The target is the regulatory protein RecX from Chitinophagia.

Target sequence: MKKIKLGKEQAIQRIRHFCAYQERAQQEVRDRLYELGMTKSEVEEILSDLISDTFLNEERFAIQFAGGHFKIKQWGRLKIQYALQQKRVSPVNIKKALKSINDSEYRKVMEALATKKWSTLKGERGLSRMAKTQSFLHQRGFEPALMQSFLQQLHKGK

Starting binder: SFFDDEDYELEQRLYQLLKKYKGDEDLRKIIRSYIQDDVDKEDFANKLIKFLKSKDPGIDSEKYKEILFELLDEDDEFEDFLISLLQ

Predicted complex (target, then binder):
């Protein structure tokens, strides 16, 4: 809900500051400019200028988002992809962002999470234990195909 | 999330303070504990405000706590900002 309509120059100053503190998706910037009272024409003009002046870069945003959510929140690629789609990031830049995650590190994190979850299910029947562990990883966004060999390894080692 | 001019200035000051101290190990520990679900929103807010007051004793703890809760409840972009501080 809008409270105050700003002049164009005031809105530009606020939106530049908004972009300077953190990488932003283009849709976030559009939404904020509409909240500041800009028209569609003004929003698109200001957005174009922000991109031209490198205040906004969708690839840079997507890569930083993916890296942070993988490293800090331990999200798998499927969950990162979904979140970037909700932020209206283009498929090309989503693909670049997911590729920027180191595959070896990704597998290590996935296996560590699987092992930890597996250990909390001591006493479960083996197939149920595998299914619950796989579901936990899938809810965190890890690809089921990547985890099957490791889950079978855990099952055999009981 | 809509703010009047006072709320906007307080929000901006909060972002400025967090960015100013992003290298501080105590701040990083507080943020990480929240992002990794080790503490809840209220514990996080209390620890964060206490940290900020230790660095800037003149802050209005109650107003900053109100702004912080609003950001944590309604603004998933604020969580993204917190993650960015740890990178």
């Amino acid at each position: 809900m809008k409270k105050i309509k700003l002049g164009k120059e005031q809105a530009i100053q606020r939106i530049r500051h908004f972009c300077a503190y953190q990488e932003r998706a283009q849709q976030e910037v559009r939404d904020r400019l509409y909240e500041l009272g800009m028209t569609k024409s003004e929003v698109e003009e200001i957005l174009s200028d922000l991109i031209s002046d490198t205040f906004l870069n969708e690839e840079r945003f997507a890569i930083q988002f993916a890296g942070g959510h993988f490293k800090i929140k331990q999200w798998g690629r499927l969950k990162i992809q979904y979140a970037l789609q909700q932020k209206r990031v283009s498929p090309v830049n989503i693909k670049k962002a997911l590729k920027s995650i180191n595959d070896s590190e990704y597998r290590k994190v996935m296996e560590a999470l699987a092992t930890k979850k597996w250990s909390t299910l001591k006493g479960e029947r083996g197939l149920s234990r595998m299914a619950k562990t796989q579901s936990f990883l899938h809810q965190r966004g890890f690809e089921p195909a990547l985890m099957q060999s490791f889950l079978q390894q855990l099952h055999k080692g009981k | 999330s809509f703010f009047d001019d006072e709320d906007y200035e307080l929000e901006q000051r909060l972002y400025q303070l967090l960015k100013k101290y992003k290298g501080d190990e105590d701040l990083r520990k507080i943020i990480r504990s929240y992002i990794q679900d080790d503490v809840d929103k209220e514990d996080f807010a209390n620890k964060l405000i206490k940290f900020l007051k230790s660095k800037d004793p003149g802050i209005d703890s109650e107003k900053y706590k109100e702004i912080l809760f609003e950001l944590l409840d309604e603004d998933d972009e604020f969580e993204d900002f917190l993650i960015s501080l740890l990178q």

Nothing here has been tested at the bench: the structures and all changes in binding are computed predictions.

The first design puts lysine in place of the binder's Glu79, which forms a salt bridge with the target's Lys73. The predicted loss is large, and no reliable complex emerges. Reversing the charge probably turns an attraction into repulsion between two lysines. The starting binder remains the parent.

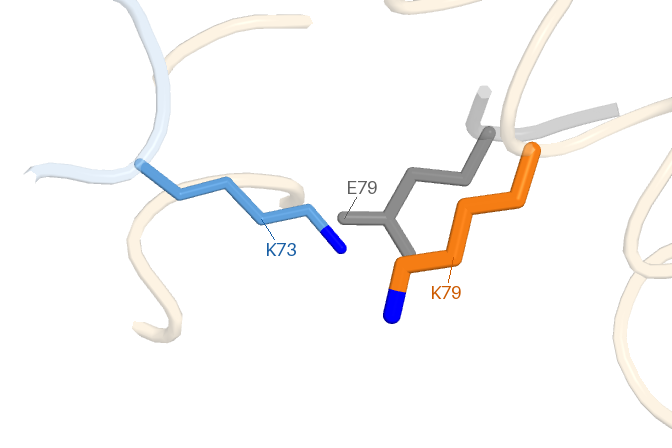
Lysine in place of Glu79 near the target's Lys73, with the old side chain gray, the new one orange and target residues blue. Each close-up shows one of several predicted models, with close polar atoms joined by dashes; the text goes by what most predictions agree on, which may be fewer bonds.

Next come aspartate in place of Tyr15, which grazes the target's Tyr21 and Gln22, and glycine in place of Gln87, which hydrogen-bonds to the target's Gln64 backbone and rests on its Gly68. Predicted affinity is far lower. The binder's placement becomes uncertain, and either mutation could be responsible.

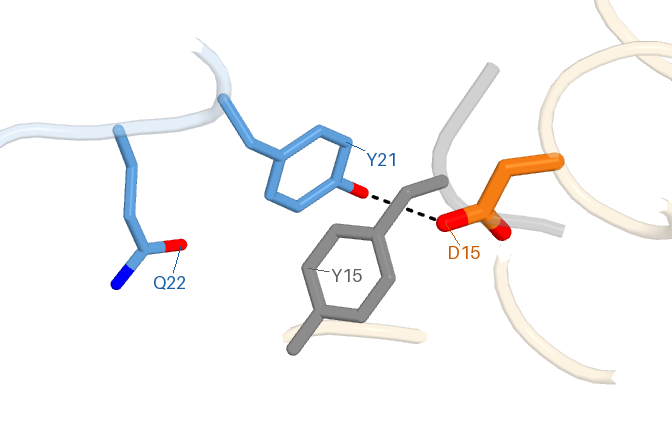
Aspartate in place of Tyr15, with the target's Tyr21 and Gln22.

Three mutations go in together: tryptophan in place of Tyr8, aspartate in place of Lys19 and tryptophan in place of Phe81. On the target, Tyr8 lies against Arg14, Lys19 contacts Tyr21 and hydrogen-bonds to the Ala20 backbone, and Phe81 meets Gln22. The set is predicted to weaken binding greatly. Without a dependable pose, the effects of larger rings and a reversed charge cannot be separated.

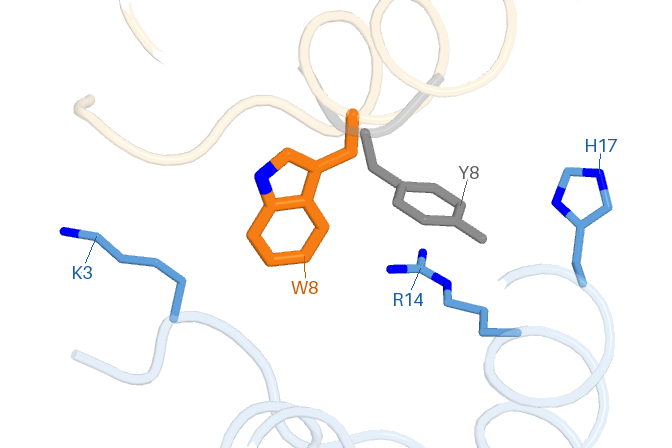
Tryptophan in place of Tyr8, overlaid on the parent's pose, with the target's Lys3, Arg14 and His17.

Valine goes in place of Phe2, a loop residue resting on the target's Lys2. Predicted affinity is essentially unchanged, and the parent stays. Valine only brushes the target's Lys3, suggesting that the ring contributes little.

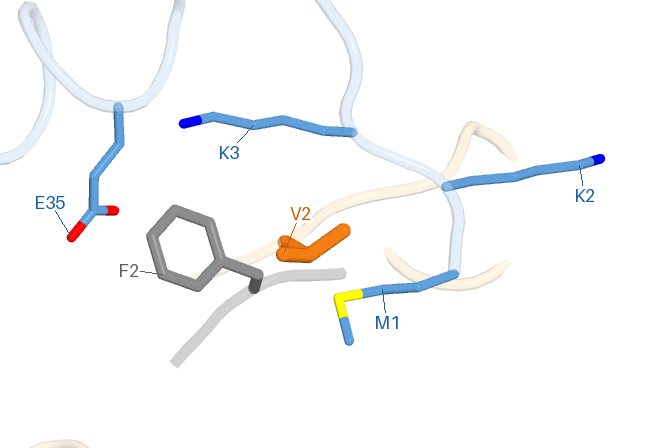
Valine in place of Phe2, with the target's Met1, Lys2, Lys3 and Glu35.

Another design has proline in place of Glu79, the partner of the target's Lys73, and lysine in place of Leu86, which lies on the target's Ile72. The result is a large predicted loss, with no trustworthy pose. Proline removes the salt bridge and may distort the fifth helix, while lysine brings charge to a hydrophobic contact. Either could do the damage.

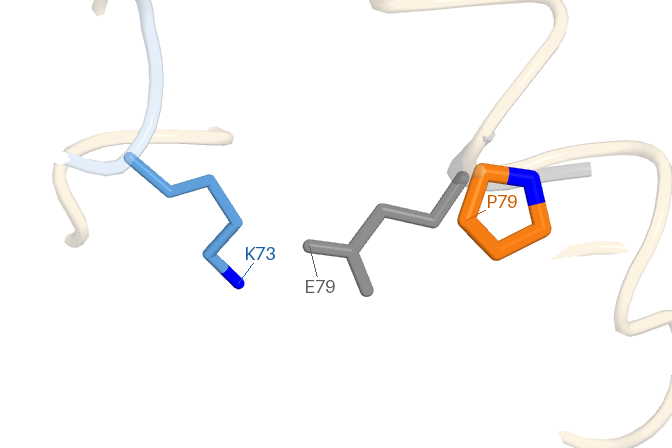
Proline in place of Glu79, overlaid on the parent's pose, with the target's Lys73.

Methionine is tried in place of Gln87, the terminal residue that touches the target's Gly68 and hydrogen-bonds to its Gln64 backbone. Predicted affinity is higher, and this design becomes the parent. Met87 lies across the target's Gly67, Gly68, Lys71 and Ile72. The glycines leave the helix surface exposed, and covering it with a long, flexible, nonpolar chain probably outweighs the lost hydrogen bond.

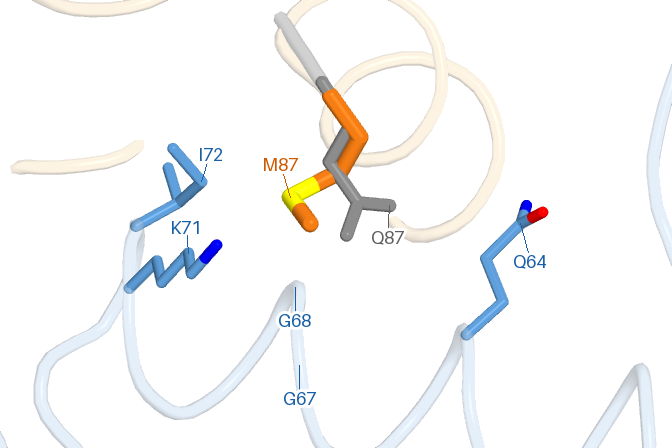
Methionine in place of Gln87, with the target's Gln64, Gly67, Gly68, Lys71 and Ile72.

In the second helix, valine goes in place of Ile35, which presses against the target's Ile72 and Lys73. This is predicted to strengthen binding, so Val35 joins Met87 in the parent. The packing gives way to a backbone hydrogen bond with Lys73, and the binder's Asp80 regains a contact with the target's Phe65 that lapsed when Met87 arrived. The shorter side chain may let the helix settle closer.

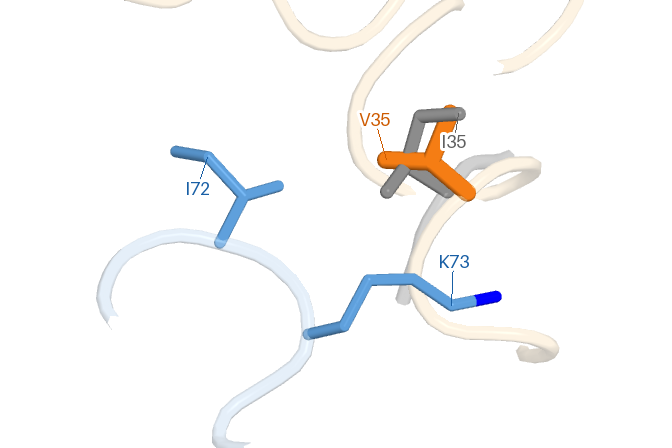
Valine in place of Ile35, with the target's Ile72 and Lys73.

Aspartate goes in place of Glu77, whose backbone hydrogen-bonds to the target's Gln22 and whose side chain sits against the like-charged target Glu28. Predicted binding holds about level, and the parent is retained. Asp77 keeps these contacts and adds a salt bridge to the target's Lys87. Any benefit may be offset by the binder's Asp75, which now also approaches Glu28.

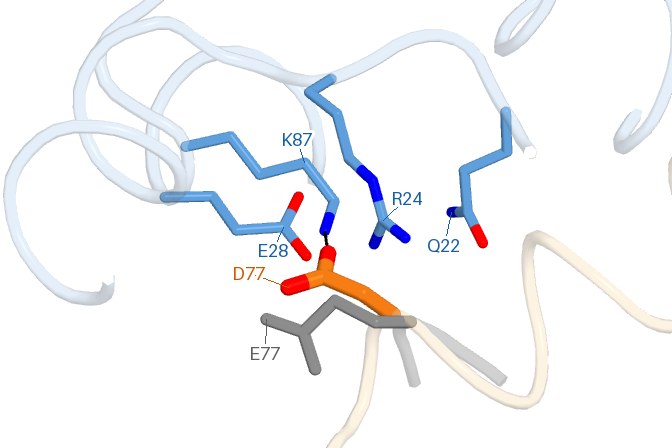
Aspartate in place of Glu77, with the target's Gln22, Arg24, Glu28 and Lys87.

The following design combines phenylalanine in place of Tyr8, phenylalanine in place of Leu86 and leucine in place of Met87. The old residues touch, respectively, the target's Arg14, its Ile72 and its patch from Gly67 to Ile72. Predicted affinity is lower. Both phenylalanines keep their partners, but Leu87 touches only the target's Gln64 and Gly68. Losing the reach to Lys71 and Ile72 is a plausible cause, though that mutation is not isolated.

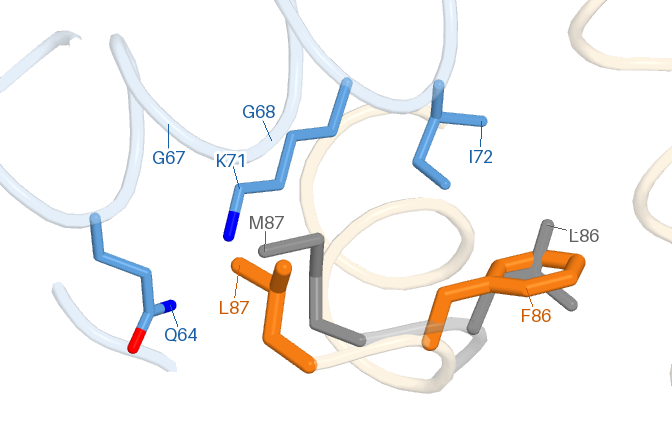
Leucine in place of Met87 and phenylalanine in place of Leu86, with the target's Gln64, Gly67, Gly68, Lys71 and Ile72.

Lysine in place of Asp37, which skims the target's Lys73, comes with aspartate in place of Glu77, beside the target's Gln22 and Glu28, and glutamine in place of Leu86, on the target's Ile72. Predicted affinity falls sharply, and the pose is unresolved. Since Asp77 alone is neutral, suspicion falls on the positive charge near Lys73, the polar residue against Ile72, or both.

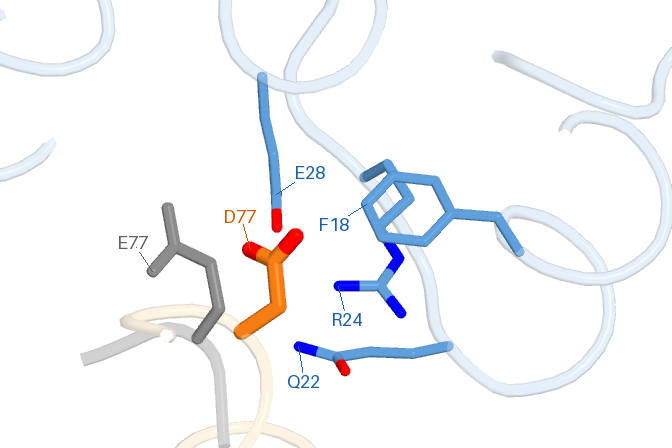
Aspartate in place of Glu77, overlaid on the parent's pose, with the target's Phe18, Gln22, Arg24 and Glu28.

The next mutations are phenylalanine in place of Tyr8, glutamate in place of Gln12 and alanine in place of Val35. On the target, Tyr8 rests on Arg14, Gln12 both stacks against and hydrogen-bonds to His17, and Val35 bonds through its backbone to Lys73. Together they give a predicted loss. Phe8 adds the target's Ile4 and Leu36 to its contacts, Ala35 keeps its bond, and Glu12 keeps its bond but loses the packing. These shifts do not clearly explain the decline.

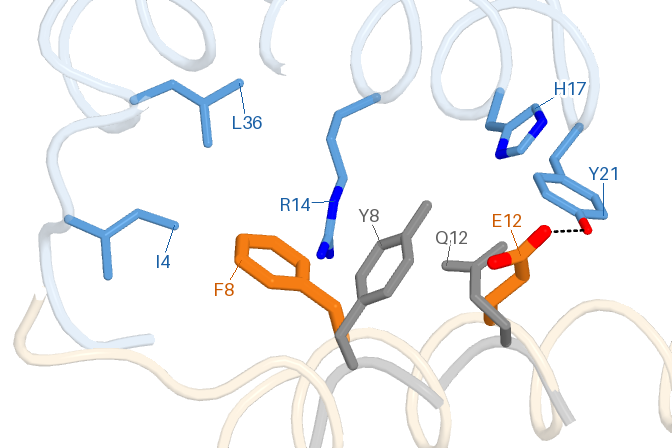
Phenylalanine in place of Tyr8 and glutamate in place of Gln12, with the target's Ile4, Arg14, His17, Tyr21 and Leu36.

Serine goes in place of Met87, which covers the target's Gly67, Gly68, Lys71 and Ile72. The mutation is predicted to weaken binding. Ser87 scarcely reaches Gly68 and Ile72, supporting the idea that this patch rewards length and nonpolar surface.

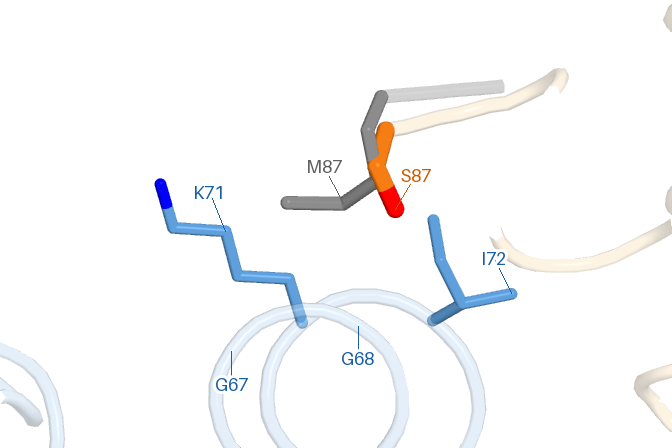
Serine in place of Met87, with the target's Gly67, Gly68, Lys71 and Ile72.

One design carries glutamine in place of Phe2, glutamate in place of Tyr8 and methionine in place of Gln16. In this parent Phe2 has no lasting contact, Tyr8 lies on the target's Arg14, and Gln16 grazes the target's Tyr21. There is no appreciable predicted change, and none is kept. Each replacement behaves much like its predecessor, so an aromatic ring at position 8 appears dispensable in this combination.

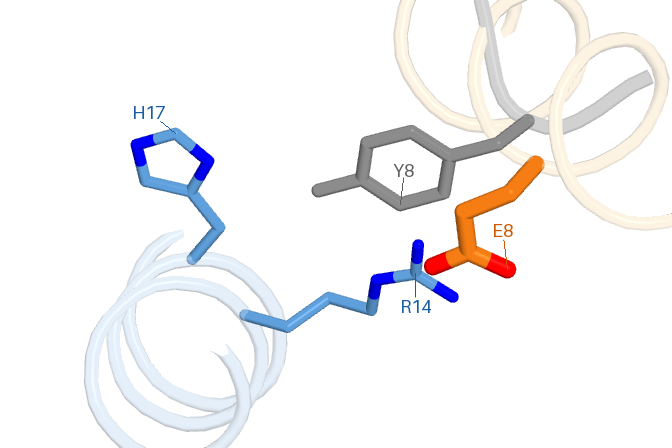
Glutamate in place of Tyr8, with the target's Arg14 and His17.

Leucine in place of the unengaged Phe2 is combined with asparagine in place of Asp80 and lysine in place of Leu86. On the target, Asp80 touches Phe65, hydrogen-bonds to His69 and forms a salt bridge with Lys87, while Leu86 covers Ile72. Predicted affinity is much lower. Asn80 retains only the His69 bond, and Lys86 leaves the interface. These losses probably outweigh the new contacts of Leu2 with the target's Arg14 and Arg32, though their shares are unknown.

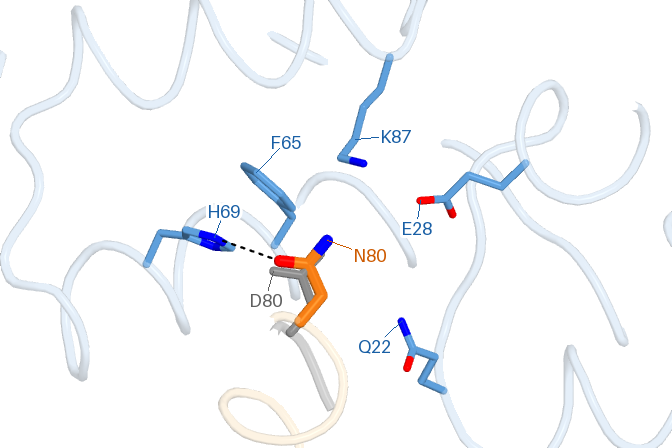
Asparagine in place of Asp80, with the target's Gln22, Glu28, Phe65, His69 and Lys87.

Next are valine in place of Phe2, glutamate in place of Asp37 and methionine in place of Phe69. Of the old residues, only Asp37 reaches the target, lightly, at Lys73. The combination yields a predicted gain and becomes the parent. None of the new residues makes a steady contact. Elsewhere, the binder's Gln16 hydrogen-bonds to the target's Tyr21 and its Gln36 packs against the target's Ile72, while its Gln12 loses the bond to the target's His17. The effect may be indirect, and no single mutation can be credited.

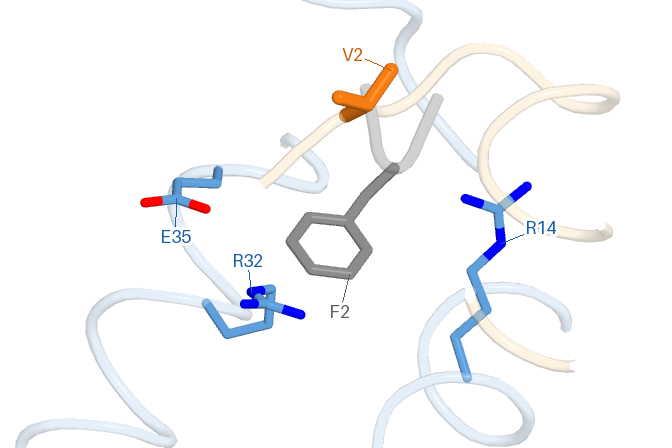
Valine in place of Phe2, with the target's Arg14, Arg32 and Glu35.

Histidine in place of Phe3, glutamate in place of Asp4 and lysine in place of Ile83 follow. On the target, Phe3 contacts Lys3, Glu35 and Leu36, Asp4 brushes Ile4, and Ile83 nestles among Gly68, His69, Ile72 and Lys73. A large predicted loss results, with no credible placement. Burying a positive charge beside Lys73 is a likely cause, but losing the Phe3 ring could also matter.

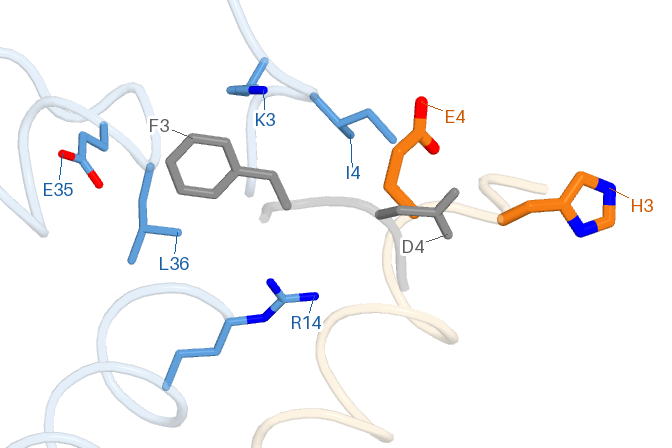
Histidine in place of Phe3 and glutamate in place of Asp4, overlaid on the parent's pose, with the target's Lys3, Ile4, Arg14, Glu35 and Leu36.

Valine in place of Glu70, which has no stable target contact, is paired with glutamine in place of Glu77. In this parent, Glu77 bonds to the target's Gln22, lies against its Glu28 and forms a salt bridge with its Lys87. The pair is predicted to strengthen binding and is kept. Gln77 preserves the Gln22 and Glu28 contacts, shedding both the salt bridge and the like-charge pairing, and the binder's Val2 now meets the target's Ile4, Glu35 and Leu36. Relief of repulsion would fit the neutral result for aspartate here, although Val70, still out of contact, may contribute.

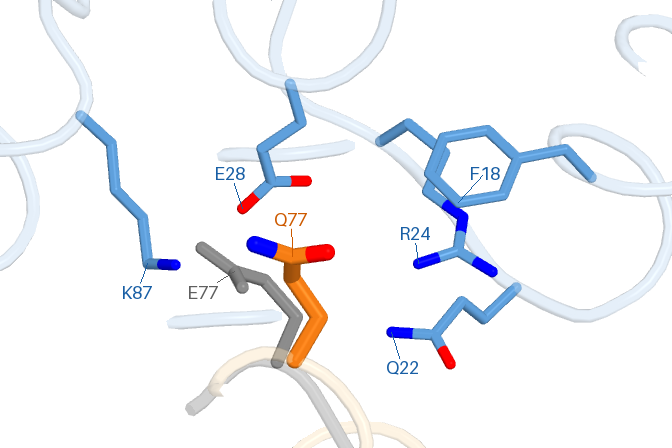
Glutamine in place of Glu77, with the target's Phe18, Gln22, Arg24, Glu28 and Lys87.

This design is the best overall. It carries Val2, Val35, Glu37, Met69, Val70, Gln77 and Met87, with a confidently modelled interface and far higher predicted affinity than the starting binder.

Final binder: SVFDDEDYELEQRLYQLLKKYKGDEDLRKIIRSYVQEDVDKEDFANKLIKFLKSKDPGIDSEKYKEILMVLLDEDDQFEDFLISLLM

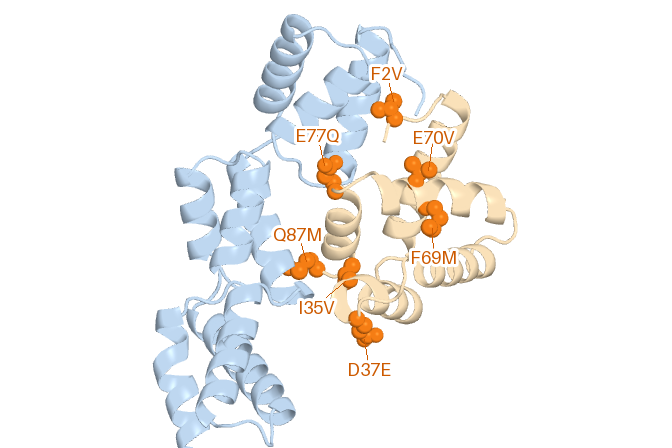
The whole complex, with the target pale blue, the binder pale orange and side chains that differ from the start shown as orange spheres.

The predictions favor a binder whose fifth helix and terminus cover the target's surface from Gly68 to Ile72 with nonpolar side chains: Ile83, Leu86 and a long, flexible Met87. Around these, they favor acids at positions 79 and 80, facing the target's Lys73 and Lys87, and probably a neutral amide at 77, beside its Glu28. Valine at 35 is preferred to isoleucine and accompanies a backbone bond to the target's Lys73. The binder's first helix adds a second contact area, where Asp5, Tyr8, Gln12 and Tyr15 meet the target's Arg14, His17 and Tyr21; positions 2 and 8 appear relatively tolerant.

The clearest things to avoid are a positive charge at 79 and a small polar residue at 87. Designs with proline at 79, a neutralized Asp80, lysine at 37 or 83, or a polar residue at 86 also fare poorly in the predictions, though each of those mutations is seen only alongside others.